Shaping a helical minibinder against a DNA-packaging protein

The target, a DNA-packaging protein from Paracoccaceae, had this sequence: MTAPTLAGLQDHLSFTDDMAGYDVALLEQMLGAATATIERRLGFAVAVQFPAGWPDPLLLAVNMLAAHWYENREVTGAEAREIPFGVADIISDFRDWSF

The starting design was this 75-residue minibinder: DDDDEDNEKLLAKILKALDKLAKKMAAKAGDEKEAKKIAKIISRVADSAKRGVKKGVSSRYLRLLYRMIQAMLNS

Predicted starting complex, target first:
């Protein structure tokens, strides 16, 4: 099972033609960083806890965090330093889940 | 100004997409307890998006988020 990657999402987004505002390499970097951040907050490797693959809510959390950082990397501000509430909620519920 | 109105339309699309995603995720859940947890999680995400629009989150973020949700729906 694969971890979240931009490549799988790009096929469904029709990313290449009308996405001049998106830097593919930067989004992929943000997805990798978001994945590592979420696993650090969870306290476990998702592939170990869920060997059949990432649960869809955790995939959503990765995407939301990556989108948040992508938006805020070009604009300095307090929001760049926060994990969005939706992501924090998902992380909290999955920590309870694994107990 | 026009961007603000676009953000409210984007929000409406995101909320509809999140509802569909919650149903898809709940259908894949192993039991009703998991399905209820998924529904609560997605409801909180929807509330977060509403707050983001009220705070003036960029339309770029909303468009990217919407497209990522659509990709998950289509996968």
């Amino acid at each position: 099972m694969t971890a979240p990657t931009l490549a799988g999402l790009q096929d469904h987004l029709s990313f290449t033609d009308d996405m001049a505002g998106y830097d593919v390499a930067l989004l992929e970097q943000m997805l990798g960083a978001a994945t590592a951040t979420i696993e650090r907050r969870l306290g476990f490797a998702v592939a170990v806890q869920f060997p059949a693959g990432w649960p869809d809510p955790l995939l959503l959390a990765v995407n939301m965090l990556a989108a948040h950082w992508y938006e805020n990397r070009e604009v300095t501000g307090a929001e760049a330093r926060e994990i969005p509430f939706g992501v924090a909620d998902i992380i909290s519920d999955f920590r309870d889940w694994s107990f | 100004d026009d961007d603000d109105e676009d953000n409210e339309k984007l929000l409406a699309k995101i909320l509809k997409a999140l509802d569909k995603l919650a149903k898809k995720m709940a259908a894949k859940a192993g039991d009703e307890k998991e399905a209820k947890k998924i529904a609560k999680i997605i409801s909180r995400v929807a509330d977060s998006a509403k707050r983001g629009v009220k705070k003036g989150v960029s339309s770029r973020y909303l468009r990217l988020l919407y497209r990522m949700i659509q990709a998950m729906l289509n996968s």

The site was a largely helical surface, which the starting design met with three helices. The binder's first helix lay over target Asp56, Pro57 and Leu60. Its second reached from target Met64 to Asp89, Ile90, Asp93 and Trp97, and its third ran from target Glu71 past Ala67 to His12. All structures and binding effects described here were computed, and none was measured. Each step made substitutions in the working design, meaning the best binder so far, and was compared with it.

Step 1. R51V/Y61R/M72W changed three binder residues. Arg51 had grazed target Phe85, Tyr61 had packed on target Ala67, His68 and Glu71, and Met72 had rested on target Asp56, Leu59 and Leu60. Computed binding went down sharply, and the set was dropped. No reliable bound structure emerged. A rigid tryptophan may have fitted poorly where flexible methionine had settled, but the other substitutions could equally have been responsible.

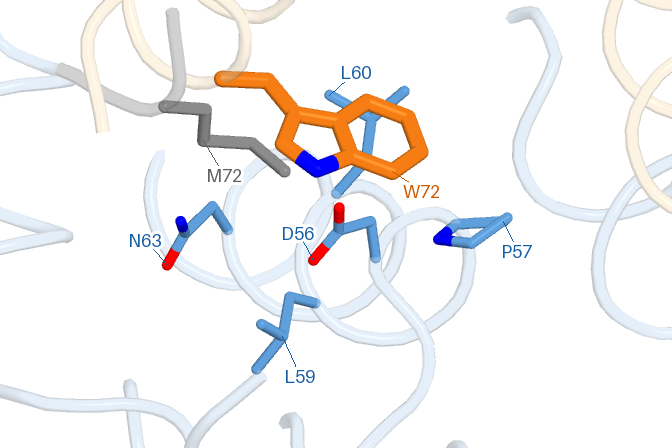
M72W is shown near target Asp56, Leu59 and Leu60, with the old side chain in gray, the new one in orange and target residues in blue. Dashes in these pictures mark polar contacts in a single prediction; the text goes by what most predictions agree on, which may be fewer bonds.

Step 2. R60E reversed a charge on the third helix. Binder Arg60 had formed a salt bridge with target Glu74 and hydrogen bonds to target Gly21, Tyr22 and Tyr70. The substitution was predicted to impair binding and was not kept. The model could not place the variant with confidence, but a glutamate facing target Glu74 would plausibly turn attraction into repulsion.

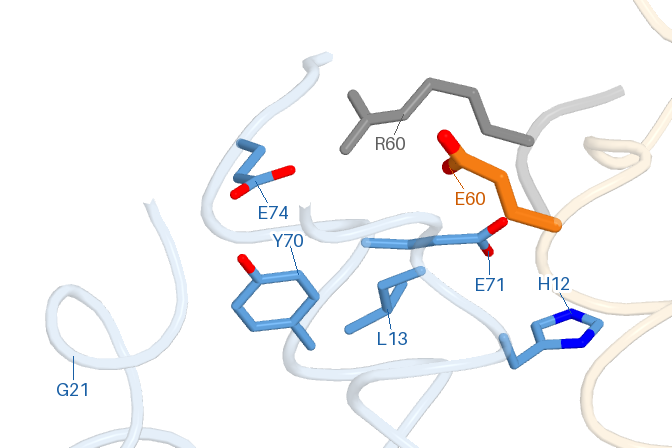
R60E is shown with target Gly21, Tyr70, Glu71 and Glu74.

Step 3. A71V enlarged binder Ala71, which had packed against target His12. By the model, this variant was less likely to bind, so alanine stayed. Its position on the target was uncertain. Valine branches close to the backbone and suits a helix less well than alanine, which may have mattered here.

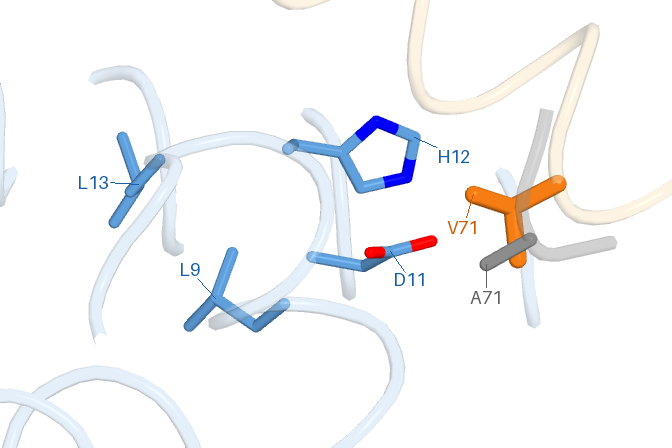
A71V is shown beside target Leu9, His12 and Leu13.

Step 4. I38V/S58D/A71E trimmed one side chain and added two acids. Binder Ile38 had made no lasting target contact, Ser58 had hydrogen-bonded to target Glu71, and Ala71 had touched target His12. The combination was predicted to destabilize the complex and was set aside. No dependable pose was found. An aspartate beside target Glu71 was one possible source of repulsion, although it was never tested alone.

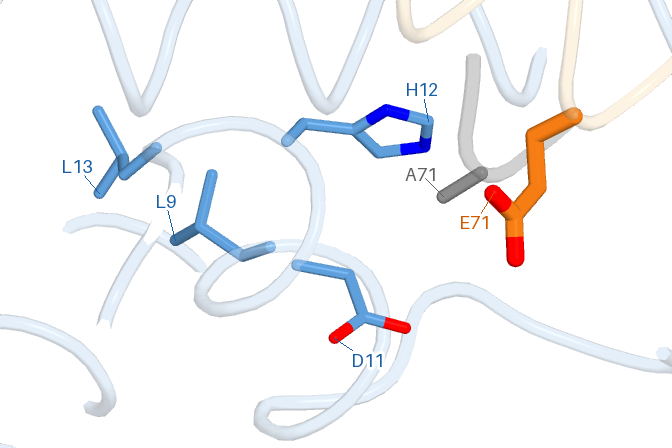
A71E is shown near target Asp11, His12 and Leu13.

Step 5. In R44V/Y61M/R67K, binder Arg44 had lain against target Asp89, Tyr61 against target Ala67, His68 and Glu71, and Arg67 against target Met19. Computed binding fell, and the working design was unchanged. The variant had no well-defined placement. Losing a positive charge near an aspartate, or a ring at position 61, could each have contributed.

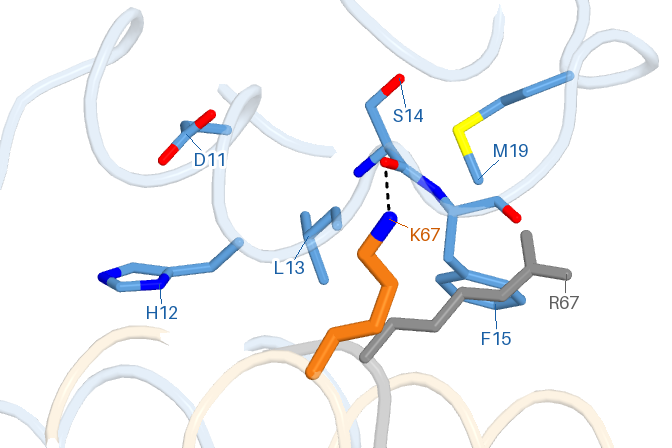
R67K is shown with target Ser14, Phe15 and Met19.

Step 6. K37M removed the charge of binder Lys37, which had packed on target Trp97. The model rated binding less likely, and lysine was retained. There was no trustworthy structure to inspect. Since methionine offers a similarly long chain, the charge probably mattered, perhaps through attraction to the tryptophan ring or to nearby target Asp93.

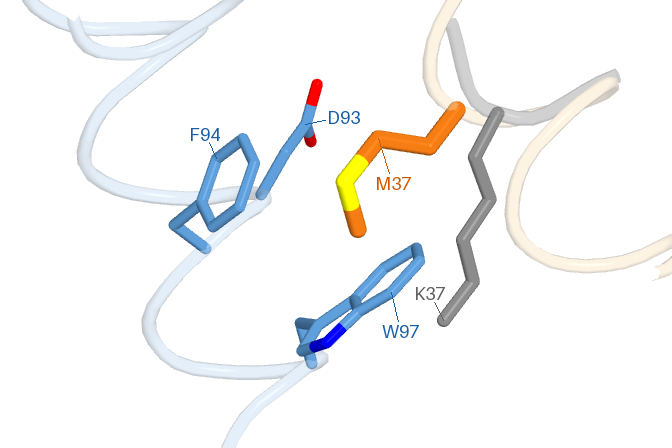
K37M is shown beside target Asp93, Phe94 and Trp97.

Step 7. R60H put histidine in place of binder Arg60, the partner of target Gly21, Tyr22, Tyr70 and Glu74. This was predicted to impair binding and was discarded. The pose was unresolved. Histidine is shorter than arginine and mostly neutral, so this result and R60E together suggested a need for reach and positive charge.

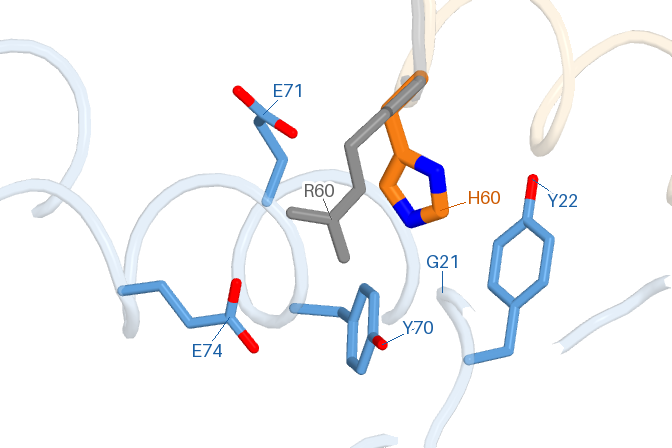
R60H is shown laid onto the earlier design's pose, near target Tyr22, Tyr70 and Glu74.

Step 8. I42L moved a side-chain branch in the second helix, where binder Ile42 had only brushed target Leu60. Computed binding went down, and isoleucine remained. The model settled on no convincing complex. So faint a contact did not explain the loss, which may have arisen from packing within the binder.

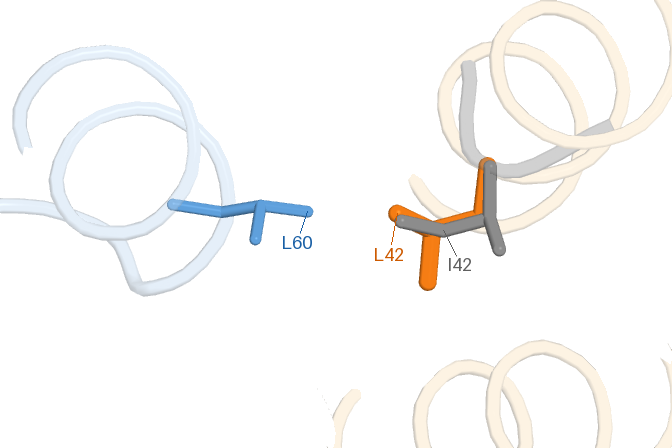
I42L is shown next to target Leu60.

Step 9. G52A added a methyl group to binder Gly52, a second-helix residue with no steady target contact. The substitution was predicted to improve binding, and the variant became the working design. Ala52 had no steady contact either. Elsewhere, binder Ile41 gained packing on target Pro57 and binder Met68 on target Leu27, while the hydrogen bonds from binder Ser58 to target Glu71 and binder Arg60 to target Tyr70 disappeared. Alanine favors a helix more than glycine does, so the benefit probably came indirectly, from a firmer scaffold.

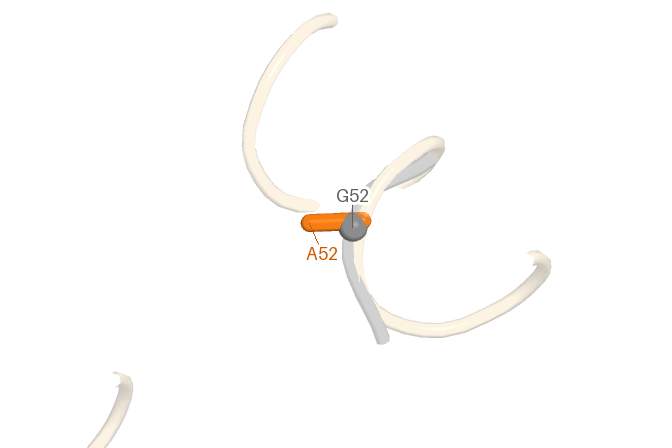
G52A is shown with no target residue close enough to be drawn.

Step 10. R44H/S48L/R67H came next. In the working design, binder Arg44 had packed on target Asp89 and formed a salt bridge with target Asp93, and Ser48 had skimmed target Phe85 and Gly86. Binder Arg67 had paired with target Asp18 and leaned on target Tyr22. The variant was far less likely to bind, by the model, and was abandoned. It could not be placed reliably. Histidines would probably forfeit the salt bridges, and leucine might crowd the target loop, but these effects could not be separated.

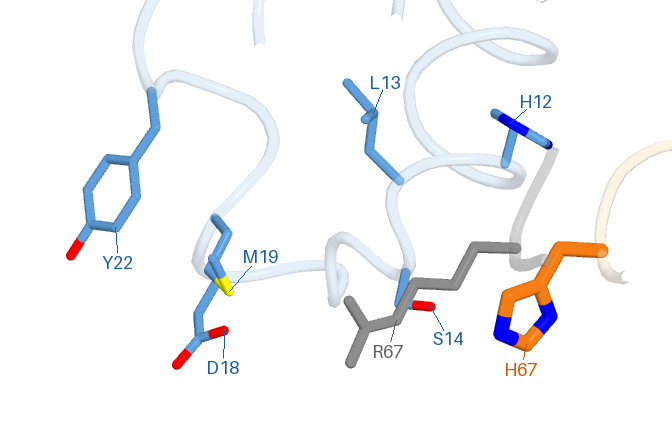
R67H is shown near target Asp18, Met19 and Tyr22.

Step 11. I41L/R44K/R67I altered the same arginines, the partners of target Asp93 and Asp18, along with binder Ile41, which had packed on target Pro57, Ile90, Asp93 and Phe94. Computed binding stayed about level, so the working design stood. Binder Leu41 touched target Pro57, Asp89 and Ile90, Lys44 touched target Asp89, and Ile67 touched target Asp18 and Met19. Binder Leu64 also reached target Met19. The salt bridges were gone, suggesting that they were dispensable or that new packing made up for them.

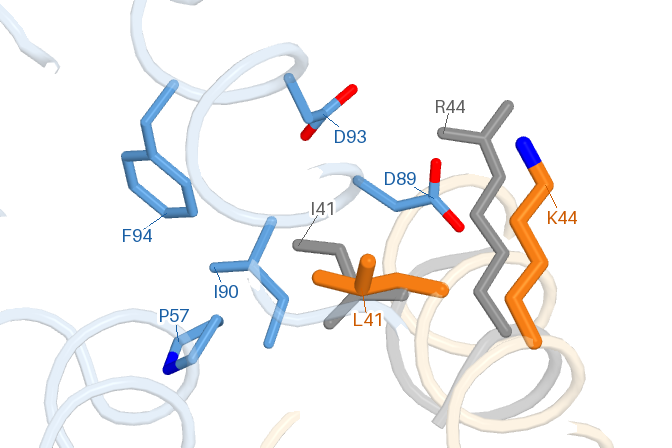
I41L and R44K are shown among target Pro57, Asp89, Ile90 and Asp93.

Step 12. Y61E placed an acid where binder Tyr61 had covered target Ala67, His68 and Glu71. The change was predicted to destabilize the complex and was not adopted. Glu61 made only glancing contact with target His68, Pro84 and Phe85. Binder Leu64 lost its packing on target Tyr22 and Leu27, and binder Met68 also left target Leu27. In this setting, the ring seemed to help seat the third helix.

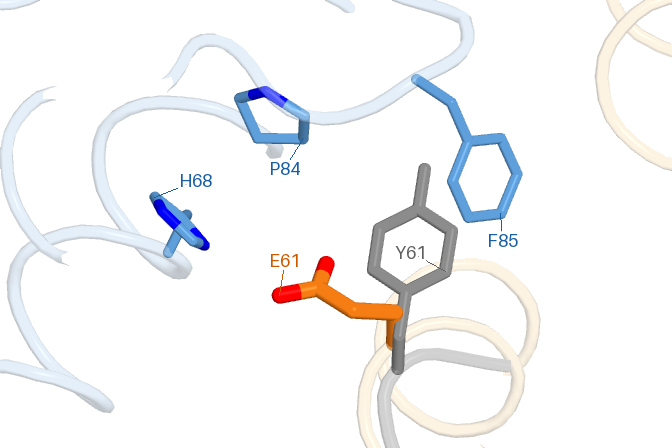
Y61E is shown with the old binder laid onto the new pose, near target His68, Pro84 and Phe85.

Step 13. L21F/M25F/E34N brought two aromatic rings into the first helix. Binder Leu21 had packed on target Leu60, Met25 on target Asp56 and Pro57, and Glu34, in the second helix, on target Trp97. A large drop in computed binding followed, and the set was rejected. No credible pose remained. The rings may have been too bulky for this patch, though a role for E34N could not be excluded.

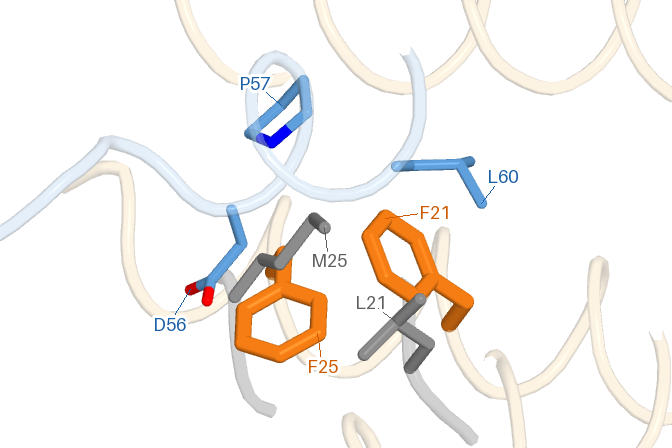
L21F and M25F are shown against target Asp56, Pro57 and Leu60.

Step 14. A71K put a long, positive side chain in place of binder Ala71, the neighbor of target His12. It was predicted to impair binding severely, and alanine was kept. The model gave no firm placement. Perhaps lysine found neither room nor a partner with the helix seated as it then was.

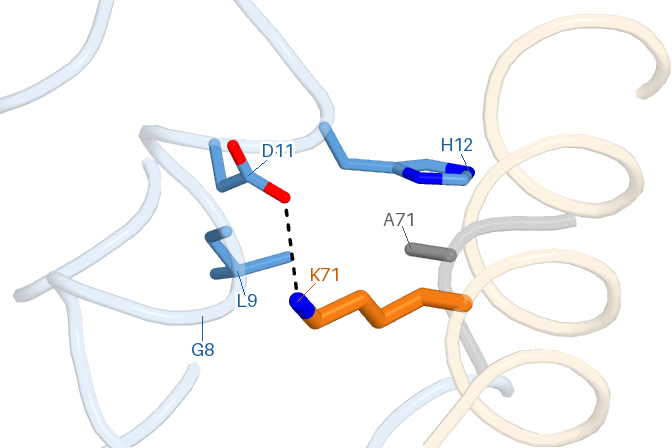
A71K is shown near target Leu9, Asp11 and His12.

Step 15. K37E/I41T/A71S reversed one charge and introduced two hydroxyl groups. Binder Lys37 had touched target Trp97, Ile41 had packed on target Pro57, Ile90, Asp93 and Phe94, and Ala71 had met target His12. Binding became much less likely in the model, and none of these was carried forward. The arrangement of the complex was uncertain. An acid near target Asp93 and a smaller, polar residue against target Ile90 were both plausible liabilities.

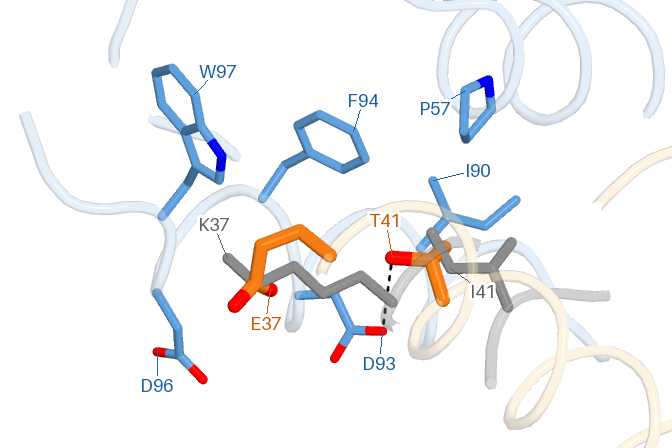
K37E and I41T are shown with target Ile90, Asp93, Phe94 and Trp97.

Step 16. Y61L offered a nonpolar replacement for binder Tyr61, which had rested on target Ala67, His68 and Glu71. Computed binding declined, so tyrosine stayed. Leu61 packed on target Ala67, Glu71 and Phe85 but missed His68. Binder Arg44 gained a salt bridge with target Asp89, while binder Ile41 lost target Pro57 and binder Leu64 lost target Tyr22. Hydrophobicity alone apparently could not replace the ring.

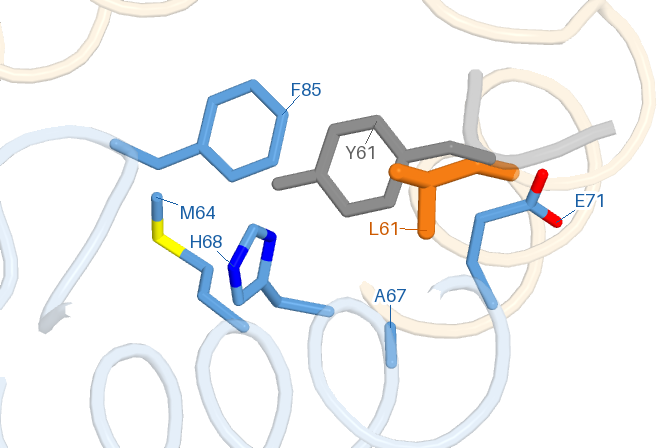
Y61L is shown among target Ala67, His68, Glu71 and Phe85.

Step 17. A49I/Y61E/A71K changed both the second and third helices. Binder Ala49 had lacked a steady target contact, Tyr61 had packed on target Ala67, His68 and Glu71, and Ala71 on target His12. The trio was predicted to stabilize the complex and became the working design. Binder Ile49 packed on target Phe85, as Ser48 and Leu65 now did too. Binder Glu61 hydrogen-bonded to target His68 and Asn72, while Lys71 packed on target Phe15 and hydrogen-bonded to the backbone of target Ser14. Binder Met25 gained target Leu60, which binder Val45 lost, and the contacts with target Pro57 and Leu27 gained in step 9 lapsed. Y61E and A71K had each lowered computed binding on their own, so their effects depended on context. A hydrophobic cluster around target Phe85 may have reseated the binder and brought new partners within reach, but A49I was never tested alone.

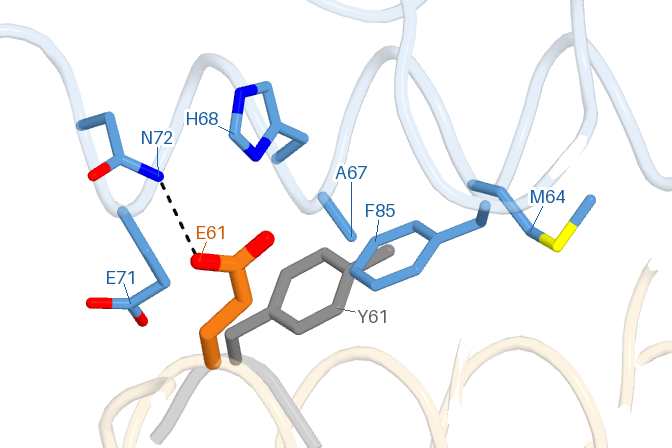
Y61E is shown with target His68, Glu71, Asn72 and Phe85.

Step 18. D1S/K37R/I41L made two conservative swaps and removed a terminal acid. Binder Asp1 had no steady target contact, Lys37 by now lay on target Phe99, and Ile41 touched target Ile90, Asp93 and Phe99. Computed binding went up, and all three were carried forward. Binder Arg37 packed on target Trp97 and formed both a salt bridge and a hydrogen bond to the backbone at target Asp93. Leu41 kept target Ile90 and Asp93, and Ser1 remained free of steady contacts. Arginine can pair with an acid while lying against a ring, which made it an appealing explanation, although no variant isolated it.

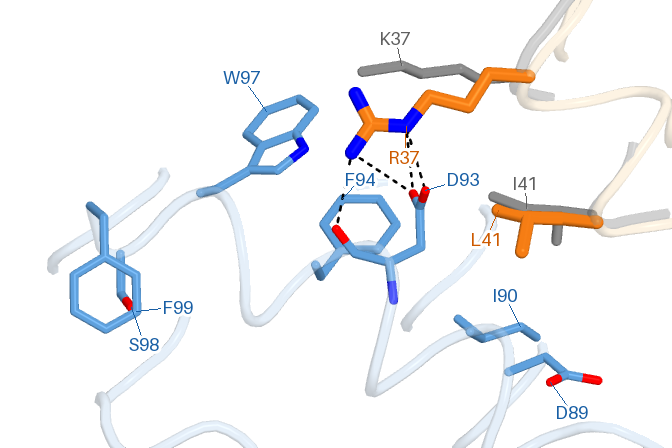
K37R and I41L are shown near target Ile90, Asp93, Trp97 and Phe99.

Step 19. V45W greatly enlarged binder Val45, which had packed on target Met64 and Ile90. The substitution was predicted to impair binding heavily, and valine was retained. No secure pose was obtained. Tryptophan was probably too large for this space between the binder's second helix and the target.

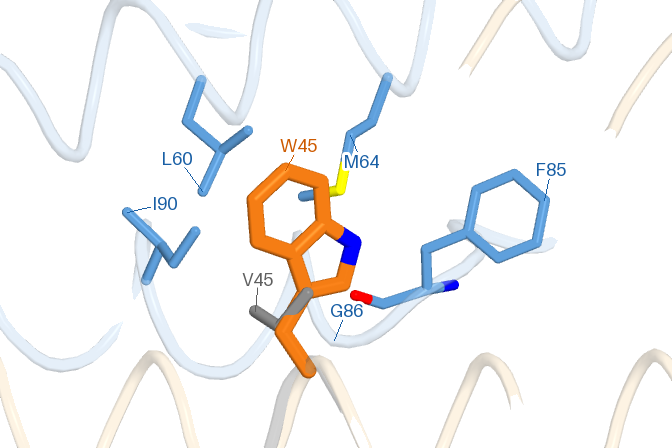
V45W is shown laid onto the earlier design's pose, among target Met64, Phe85, Gly86 and Ile90.

The best design overall came from step 18 and carried D1S/K37R/I41L/A49I/G52A/Y61E/A71K. Its interface was modelled with confidence, and it was predicted to bind far better than the starting design.

Its sequence was: SDDDEDNEKLLAKILKALDKLAKKMAAKAGDEKEAKRIAKLISRVADSIKRAVKKGVSSRELRLLYRMIQKMLNS

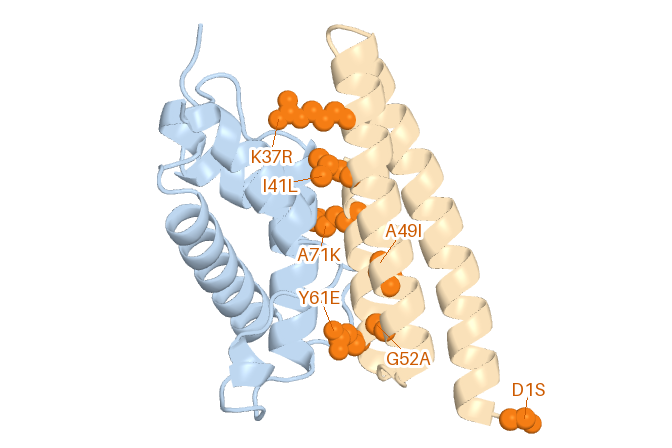
The final complex is shown with the target in pale blue, the binder in pale orange and the side chains that differ from the start as orange spheres.

The predictions favored a binder with a nonpolar center built from moderately sized side chains. Binder Ile49, Ala52 and Leu65 gathered around target Phe85, joined by Ser48, while binder Leu41 and Val45 covered target Ile90. Binder Leu21, Met25 and Met72 met target Leu60, and binder Leu64 and Met68 flanked target Ala67, although these last two were never varied. Alanine was preferred to glycine at position 52, probably for the helix's sake.

Around that center, the model favored long, positive side chains facing acids: binder Arg37 at target Asp93, and binder Arg60, which finally paired with target Glu71. Positions 44 and 67 tolerated lysine and isoleucine in one combination. Binder Glu61 at target His68 and Asn72, and binder Lys71 at target Ser14 and Phe15, were favored only when introduced together with Ile49.

The predictions argued against tryptophan at position 45, loss of the positive charge at 37 or 60, leucine at 42, and lone replacements of Tyr61 or Ala71. On the weaker evidence of combined substitutions, they also discouraged aromatic bulk at 21, 25 and 72.